The surface this binder covered on a Pseudomonas thioesterase was the exposed edge of a β-sheet, with the target's N-terminal tail at one side and a few more strand residues at the other. An edge strand has spare backbone hydrogen-bonding groups, so a partner can lay a strand of its own alongside it.

The target: MPRLQLELPEESFCFSTTFRVRMSEINAGNHVGNDRLISLISDARTLFLCHYGMPPEDVANSRHGTLITDLATIYKAPAYFNDQLLIEVGVTDLNTYGGDFIYRITRKHDARVIALAKNGFVFFDFVASKVVEVPTEFKERFSTHLQH

The starting design, a 75-residue minibinder: SGEVFVWLEEKPGGKYEIIVEYEDEDGDLVVLIFMMTLFKEQPEVAEMFLEKYKDLFEKPGGVEEEILRLLEMVN

Modelled complex:
Amino acid sequence: MPRLQLELPEESFCFSTTFRVRMSEINAGNHVGNDRLISLISDARTLFLCHYGMPPEDVANSRHGTLITDLATIYKAPAYFNDQLLIEVGVTDLNTYGGDFIYRITRKHDARVIALAKNGFVFFDFVASKVVEVPTEFKERFSTHLQH
Amino acid sequence: SGEVFVWLEEKPGGKYEIIVEYEDEDGDLVVLIFMMTLFKEQPEVAEMFLEKYKDLFEKPGGVEEEILRLLEMVN
Repeated sequence: MPRLQLELPEESFCFSTTFRVRMSEINAGNHVGNDRLISLISDARTLFLCHYGMPPEDVANSRHGTLITDLATIYKAPAYFNDQLLIEVGVTDLNTYGGDFIYRITRKHDARVIALAKNGFVFFDFVASKVVEVPTEFKERFSTHLQH
Repeated sequence: SGEVFVWLEEKPGGKYEIIVEYEDEDGDLVVLIFMMTLFKEQPEVAEMFLEKYKDLFEKPGGVEEEILRLLEMVN
């Protein structure tokens, strides 16, 4: 099967957080489980949105917010107990209704890439249950190359 | 090792996800997860998704045929 080409522009990464692997994150294969990495990605996204004053709907109890539509992950190396992981987060490919959150997970001590990931998202009205346009403030903050 | 696994997973609330899993030519594990309920109800989401992963859908032996089969099962 072909490589999945995730477009992860370096300039789009604008936030990072760290996580130290505890024994509770280790699966039967003696490494961090894939479902655990998805949970870490979700936590990093929440911290990212809060950092920029745009908390997710379920944190802010807001009517509008981002709704995740898909996940693509490329697992490149296992992570082990007591590894410190850097999780970098950004936004790319904004359009009328949404865009992509992008992620790069690296082990800090040797800079080994553990995983690359991308979440598709839309802006959503959780009361009316329908997709809405990306707010102007969101576009202005994360639109990196379309400003003339 | 060169096989693509595609399946449907039912989530709480009558929601469905399609999971695509394979090992690529570098030996890396690739996992894709799609929210099928949103595709049915929100065509804007479907258009964004199809454009984003069009290279996987257009190649011979790609996942498109199995995704389409699973879409029919939930409709």

Every binding verdict here came from a computer prediction, as did every structure, and nothing was measured.

In the starting model, the binder's third strand paired with target residues T69 to Y75. The acidic turn leading into that strand lay near the target's R3 and K76, and the binder's second helix crossed target T69, D70 and A72. Each mutant was built from, and compared with, the best design so far, called the reference. All mutations were in the binder.

D26W/G61V ranked far lower than the start. In the reference, the binder's loop residue D26 formed a salt bridge with target R3, while G61, in another loop, had no stable contact. The mutant could not be placed reliably on the target. Trading the charge pair for a bulky ring may have hurt, or valine may have strained a loop suited to glycine.

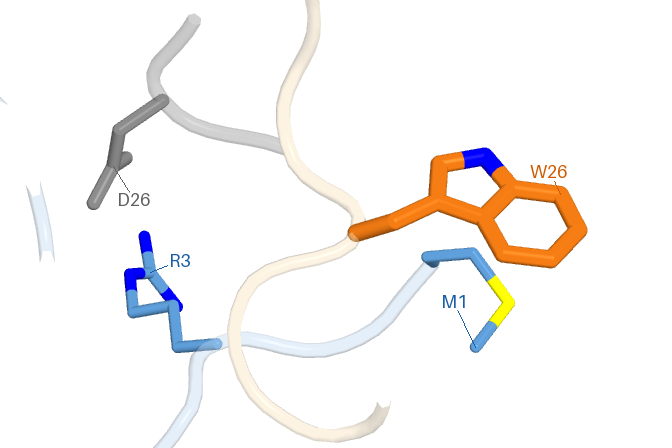
D26W overlaid on the reference pose, with the old side chain in gray, the new one in orange, and target M1 and R3 in blue. These views use one predicted model apiece and draw its polar contacts as dashes; only those that persist from model to model count as bonds in the text.

E25Y/D28W brought a large predicted loss. Binder E25 had paired with target R3 and hydrogen-bonded to the M1 backbone, while binder D28, at the start of the third strand, had rested against target I74 and paired with K76. Aromatic rings cannot replace those salt bridges and need more room, but the mutant's pose was too uncertain to show what mattered.

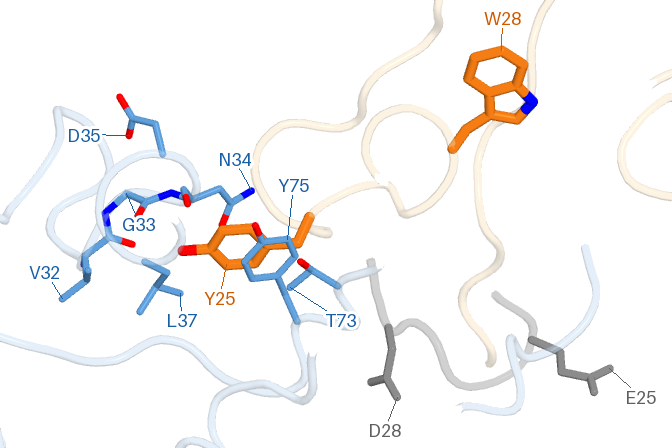
E25Y/D28W overlaid on the reference pose, with target residues including N34, D35, T73 and Y75.

With D24R/L56H, computed binding went down. Binder D24, on the second strand, had leaned against target R3. The arginine reached the backbone of target L4 but brought positive charge close to K76, and binder E25 lost its hold on target M1 and R3. On the second helix, H56 met target L4 more fully than leucine had. Repulsion and a disturbed turn plausibly outweighed the added contacts, though the histidine may have shared the blame.

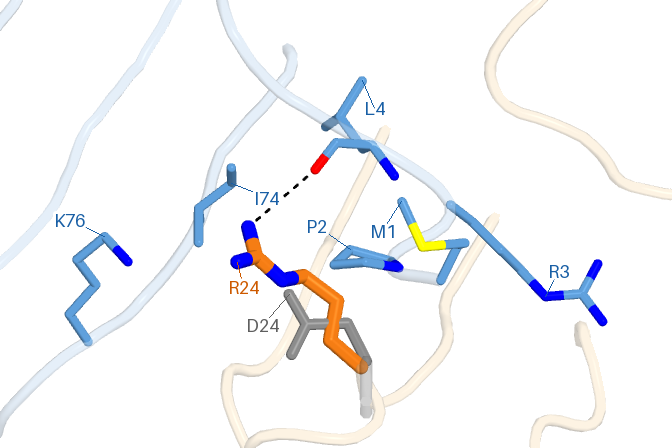
D24R among target residues M1 to L4, I74 and K76.

M35N/A46V left the ranking about where it was. At the far end of the binder's pairing strand, N35 kept methionine's contacts with target T69 and added a hydrogen bond to the I68 backbone. Position 46, on the second helix, had no lasting contact either way, and binder D24 slipped off target R3. The extra hydrogen bond thus came with no net benefit.

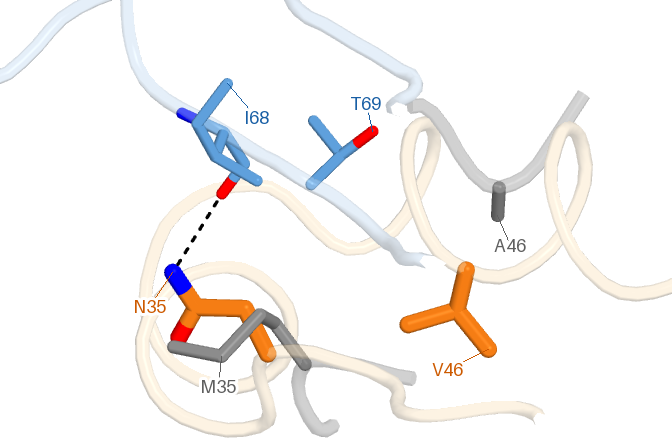
M35N/A46V, shown with target I68 and T69.

D28P sent computed binding sharply down. The aspartate had contacted target I74 and K76, and no dependable pose emerged for its replacement. Proline removes the charge, but it also lacks a backbone NH and restricts the chain's geometry, so it probably distorted the entrance to the pairing strand.

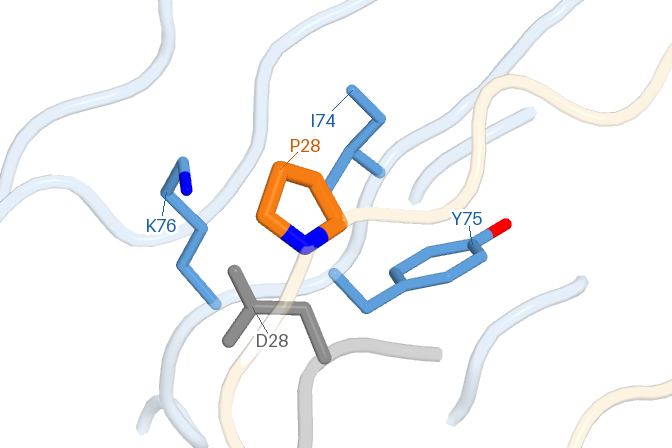
D28P overlaid on the reference pose beside target I74, Y75 and K76.

E23Q/K52A ranked lower. Binder position 23 only grazed target M1 before and after. K52, on the second helix, had formed salt bridges with target D70 and D100, which alanine could not make. The binder also shifted, its L38 leaving target L67 and T69 and its Q42 leaving target V131, so the cost may have been spread across the interface.

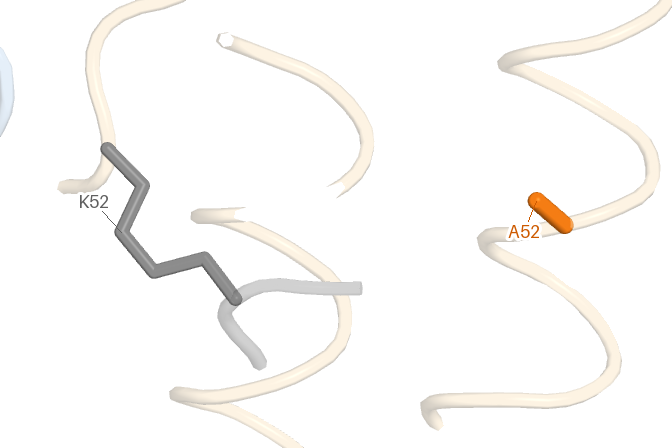
K52A with the old binder overlaid on the new pose and no target residue near enough to draw.

K52S made little difference to predicted binding. Serine gave up the same salt bridges and merely brushed target K118, while binder Y53 gained a hydrogen bond to target D70, perhaps in compensation. The lysine was apparently dispensable, so its missing charge alone did not explain the previous mutant.

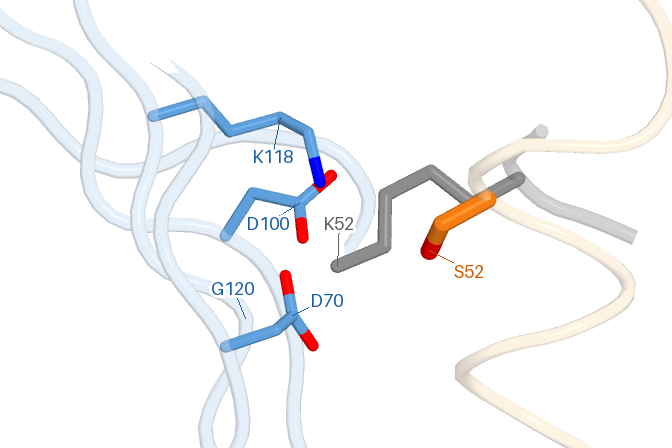
K52S with target D70, D100, K118 and G120.

E25R/M35R came out roughly level with the reference. Binder R25 put a like charge beside target R3 where a salt bridge had been, yet kept the backbone hydrogen bond to M1. Binder R35 lost methionine's packing against target T69, but retained the backbone pairing and added a hydrogen bond to I68. Either both changes were mild, because the backbone bonds survived, or their effects cancelled.

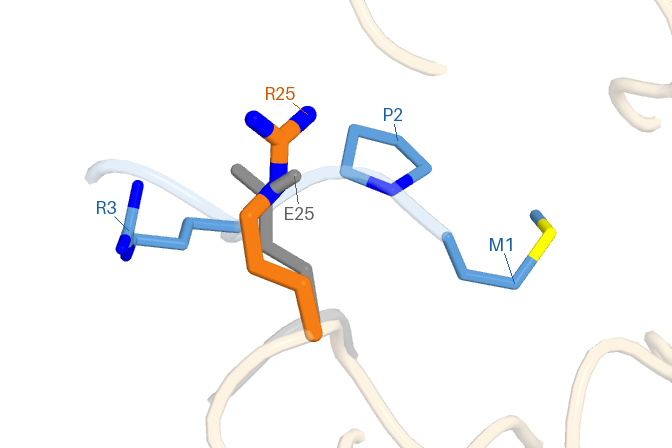
E25R beside target M1, P2 and R3.

M35N/F49V produced a large predicted gain and became the reference. Binder N35 again reached the backbone of target I68. On the second helix, F49 had made no stable target contact, whereas the smaller valine settled against target D70. Binder F34 also closed in on D70, and binder Y53 hydrogen-bonded to it. Removing the ring may have let helix and strand sit more snugly around the sheet edge. The flat result for M35N/A46V pointed toward F49V, but neither mutation was tested alone.

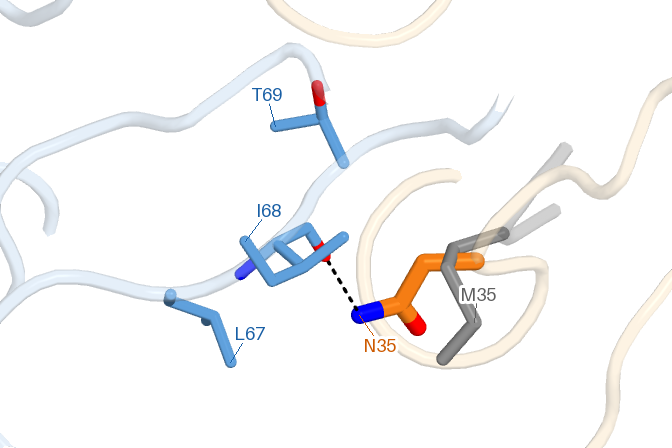
M35N next to target L67, I68 and T69.

F5K/D28N ranked about the same as this new reference. Position 5, on the binder's first strand, stayed out of the interface. N28 lost the salt bridge but still lay against target I74 and K76. Set beside the tryptophan and proline mutants, this suggested that size and backbone shape mattered more than charge at position 28.

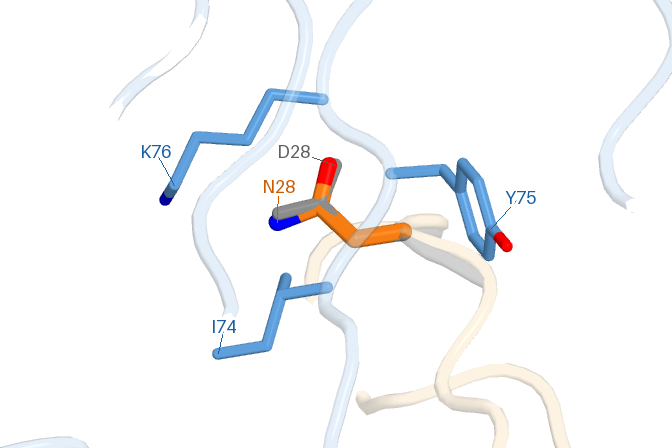
D28N alongside target I74, Y75 and K76.

I18A raised computed binding and was carried forward with M35N/F49V. Neither residue at this second-strand position made steady contact with the target. The new contacts appeared elsewhere: binder V49 with target T69, binder L56 with target L4, and binder P60 with target M1. The effect was presumably indirect, with a smaller side chain letting the binder's own fold settle differently.

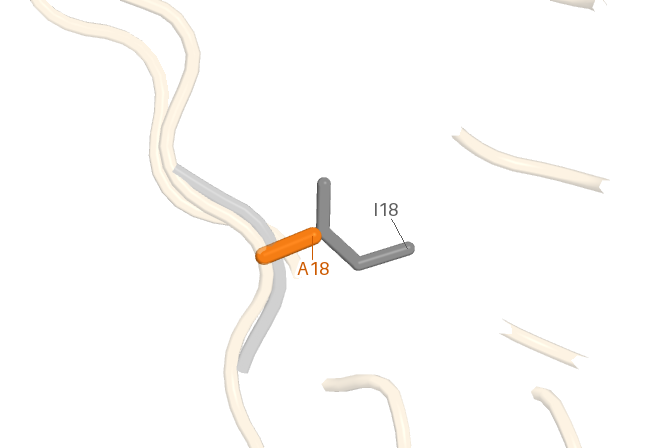
I18A, with no target residue within drawing range.

For L29I/Q42H, the prediction hardly moved. Binder I29 preserved leucine's backbone hydrogen bond and packing with target Y75, as might be expected of a similar residue that suits strands. In the loop between the binder's helices, H42 kept glutamine's bond to the target's S129 backbone and added contact with F124, to no evident advantage.

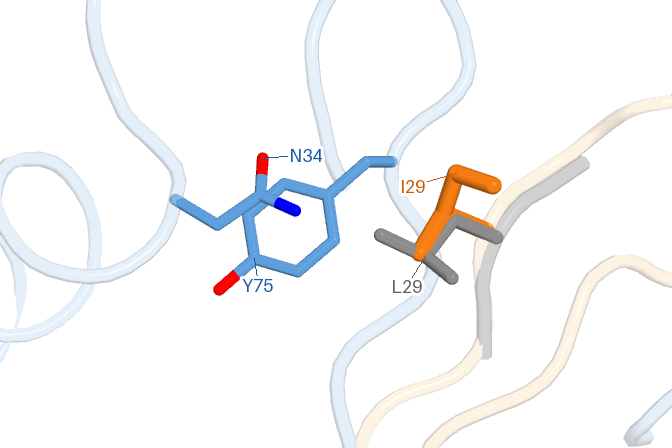
L29I near target N34 and Y75.

L32I/L56V was essentially a tie with the reference. On the pairing strand, I32 kept contact with target A72 and also reached L4. The shorter V56 held on to target L4 but let go of P2, and binder Y22 lost its hydrogen bond to the P2 backbone. Gains and losses along the target's tail may have balanced.

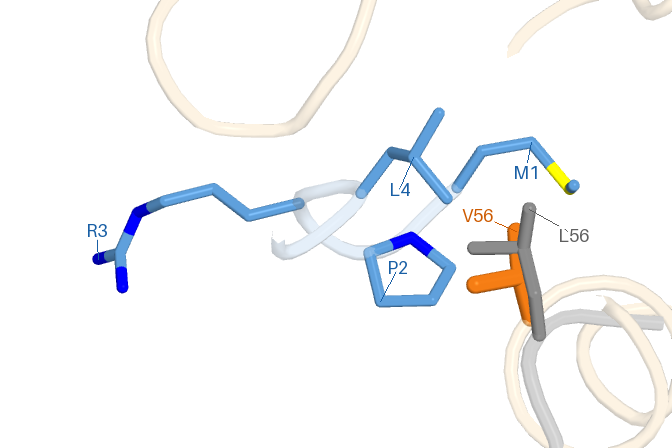
L56V with target M1, P2, R3 and L4.

G2N/L29Y gave neither a clear predicted gain nor a loss. Near the binder's N-terminus, asparagine skimmed target M1 just as glycine had. Binder Y29 made the same kinds of contact with target Y75 as leucine, which fitted a position that worked largely through its backbone.

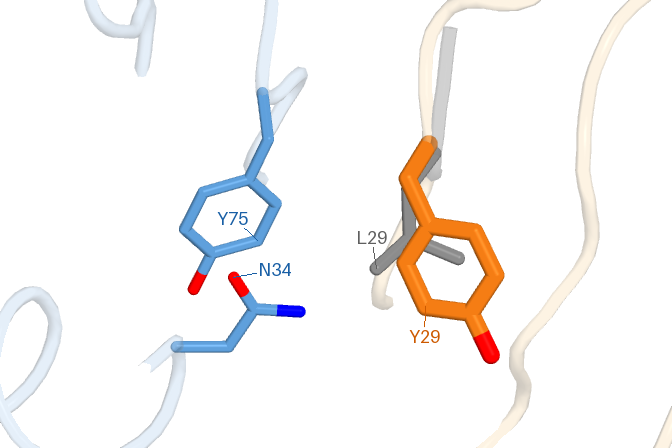
L29Y beside target N34 and Y75.

Combining G2N/Q42H also left computed binding steady. Both mutations behaved as they had with their earlier partners: binder N2 stayed at the fringe of target M1, and H42 lay against target F124 while keeping the bond to S129. Once again, the added ring contact did not lift the ranking.

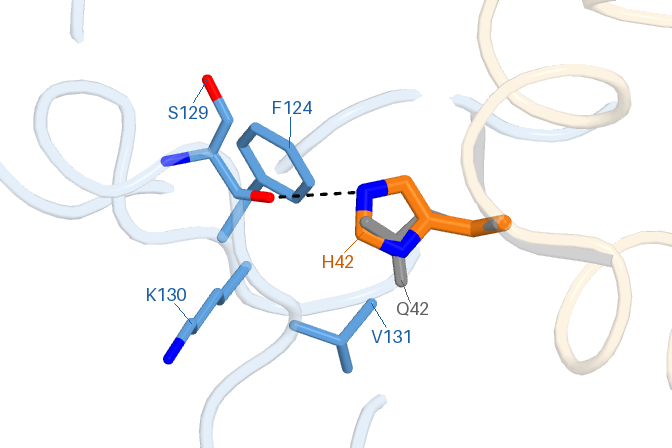
Q42H among target F124, S129, K130 and V131.

F39L/L56G resulted in a predicted loss. On the binder's first helix, F39 had only a glancing contact with target T69, and leucine had no stable one. Binder L56 had covered target P2 and L4, whereas glycine scarcely reached P2. Binder Y53 and P60 also came away from target A72 and M1, although binder V45 gained target V122. Glycine removes nonpolar surface and tends to loosen helices, making it the likelier cause, but F39L could have contributed.

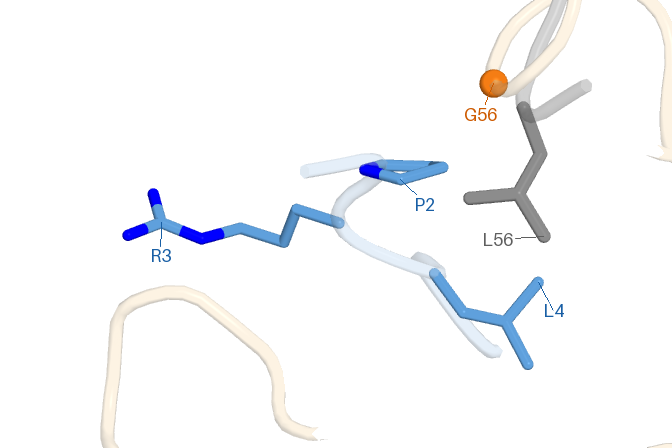
L56G facing target P2, R3 and L4.

G2Y/V49I ranked on a par with the reference. The tyrosine made fuller contact with target M1 than glycine had. Binder I49 occupied valine's place against target T69 and D70, while neighbouring binder V45 lost touch with T69. Position 49 seemed to accept either β-branched aliphatic side chain.

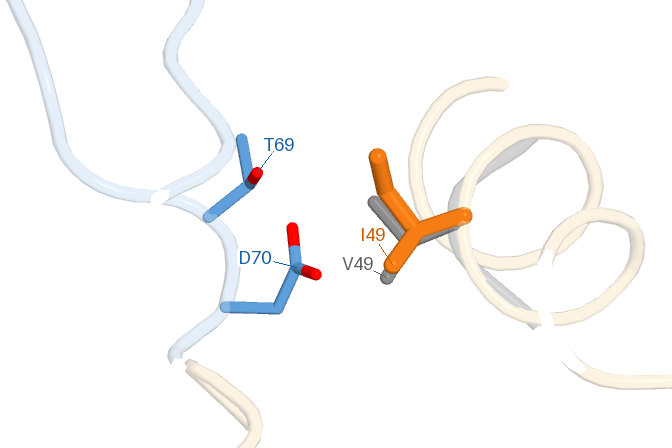
V49I against target T69 and D70.

After L29K/K59E, computed binding was much the same. Even lysine maintained position 29's backbone bond and packing with target Y75, probably using the nonpolar stretch of its side chain. At the end of the binder's second helix, K59 had rested on target P2, while glutamate only brushed M1 and P2, suggesting a peripheral contact.

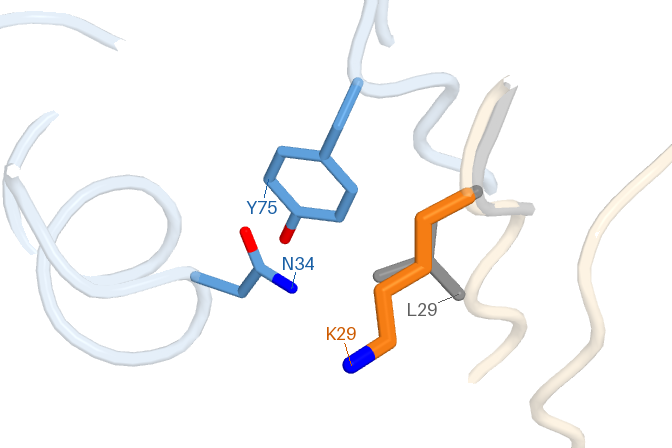
L29K with target N34 and Y75.

G2S/A18V did not noticeably change the ranking. Serine, like glycine, hardly met target M1, and binder position 18 remained out of contact. Valine is only one carbon smaller than the original isoleucine, so a modest trim may have been enough there, although the contacts did not show why.

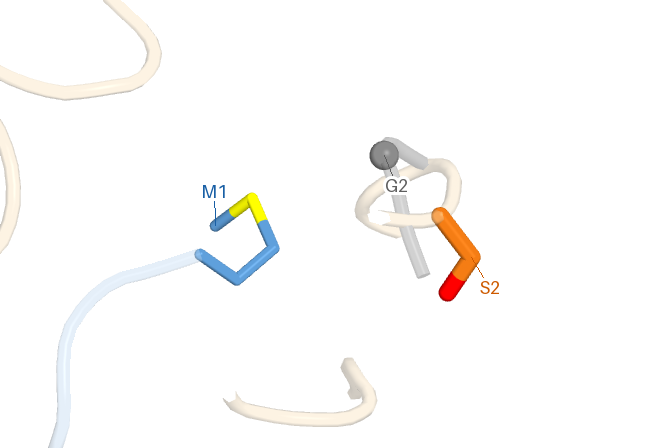
G2S next to target M1.

The best design overall was therefore I18A/M35N/F49V, which ranked far higher than the start and had a confidently predicted interface.

Its sequence: SGEVFVWLEEKPGGKYEAIVEYEDEDGDLVVLIFNMTLFKEQPEVAEMVLEKYKDLFEKPGGVEEEILRLLEMVN

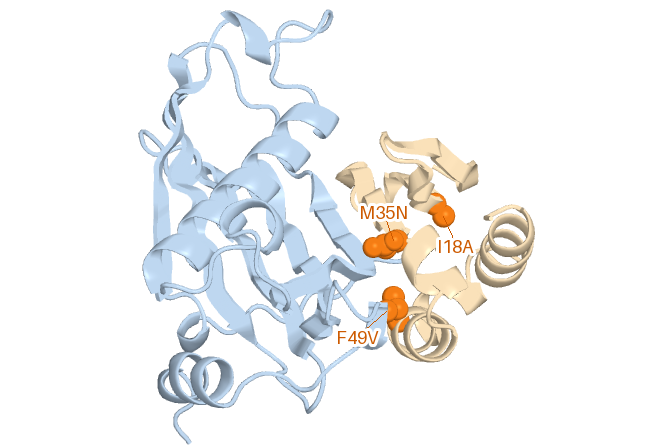
The whole final complex, with the target in pale blue, the binder in pale orange and the side chains that differ from the start as orange spheres.

For this target, the predictions favored a binder that extended the sheet, with binder positions 29, 31, 33 and 35 pairing through their backbones with target Y75, T73, L71 and T69. The middle of that strand stayed hydrophobic throughout, while its ends were permissive. Position 29 accepted aliphatic, aromatic and charged residues, and position 35 accepted methionine, asparagine or arginine, the latter two also reaching the target's I68 backbone.

Beside the strand, the higher-ranked designs fitted closely around target T69 and D70, using valine or isoleucine at binder position 49 together with F34 and Y53, and had alanine or valine at position 18, away from the interface. Leucine or valine at binder position 56 covered target L4. An acidic turn complemented target R3 and K76, though the salt bridges from binder E25 and D28, like those from K52 on the helix, could each be given up in at least one mutant.

The clearest thing to avoid was proline at binder position 28. On the less direct evidence of paired mutations, the predictions also disfavored bulky aromatics in the acidic turn, arginine at position 24 near target K76, and glycine or histidine in place of the aliphatic side chain at position 56.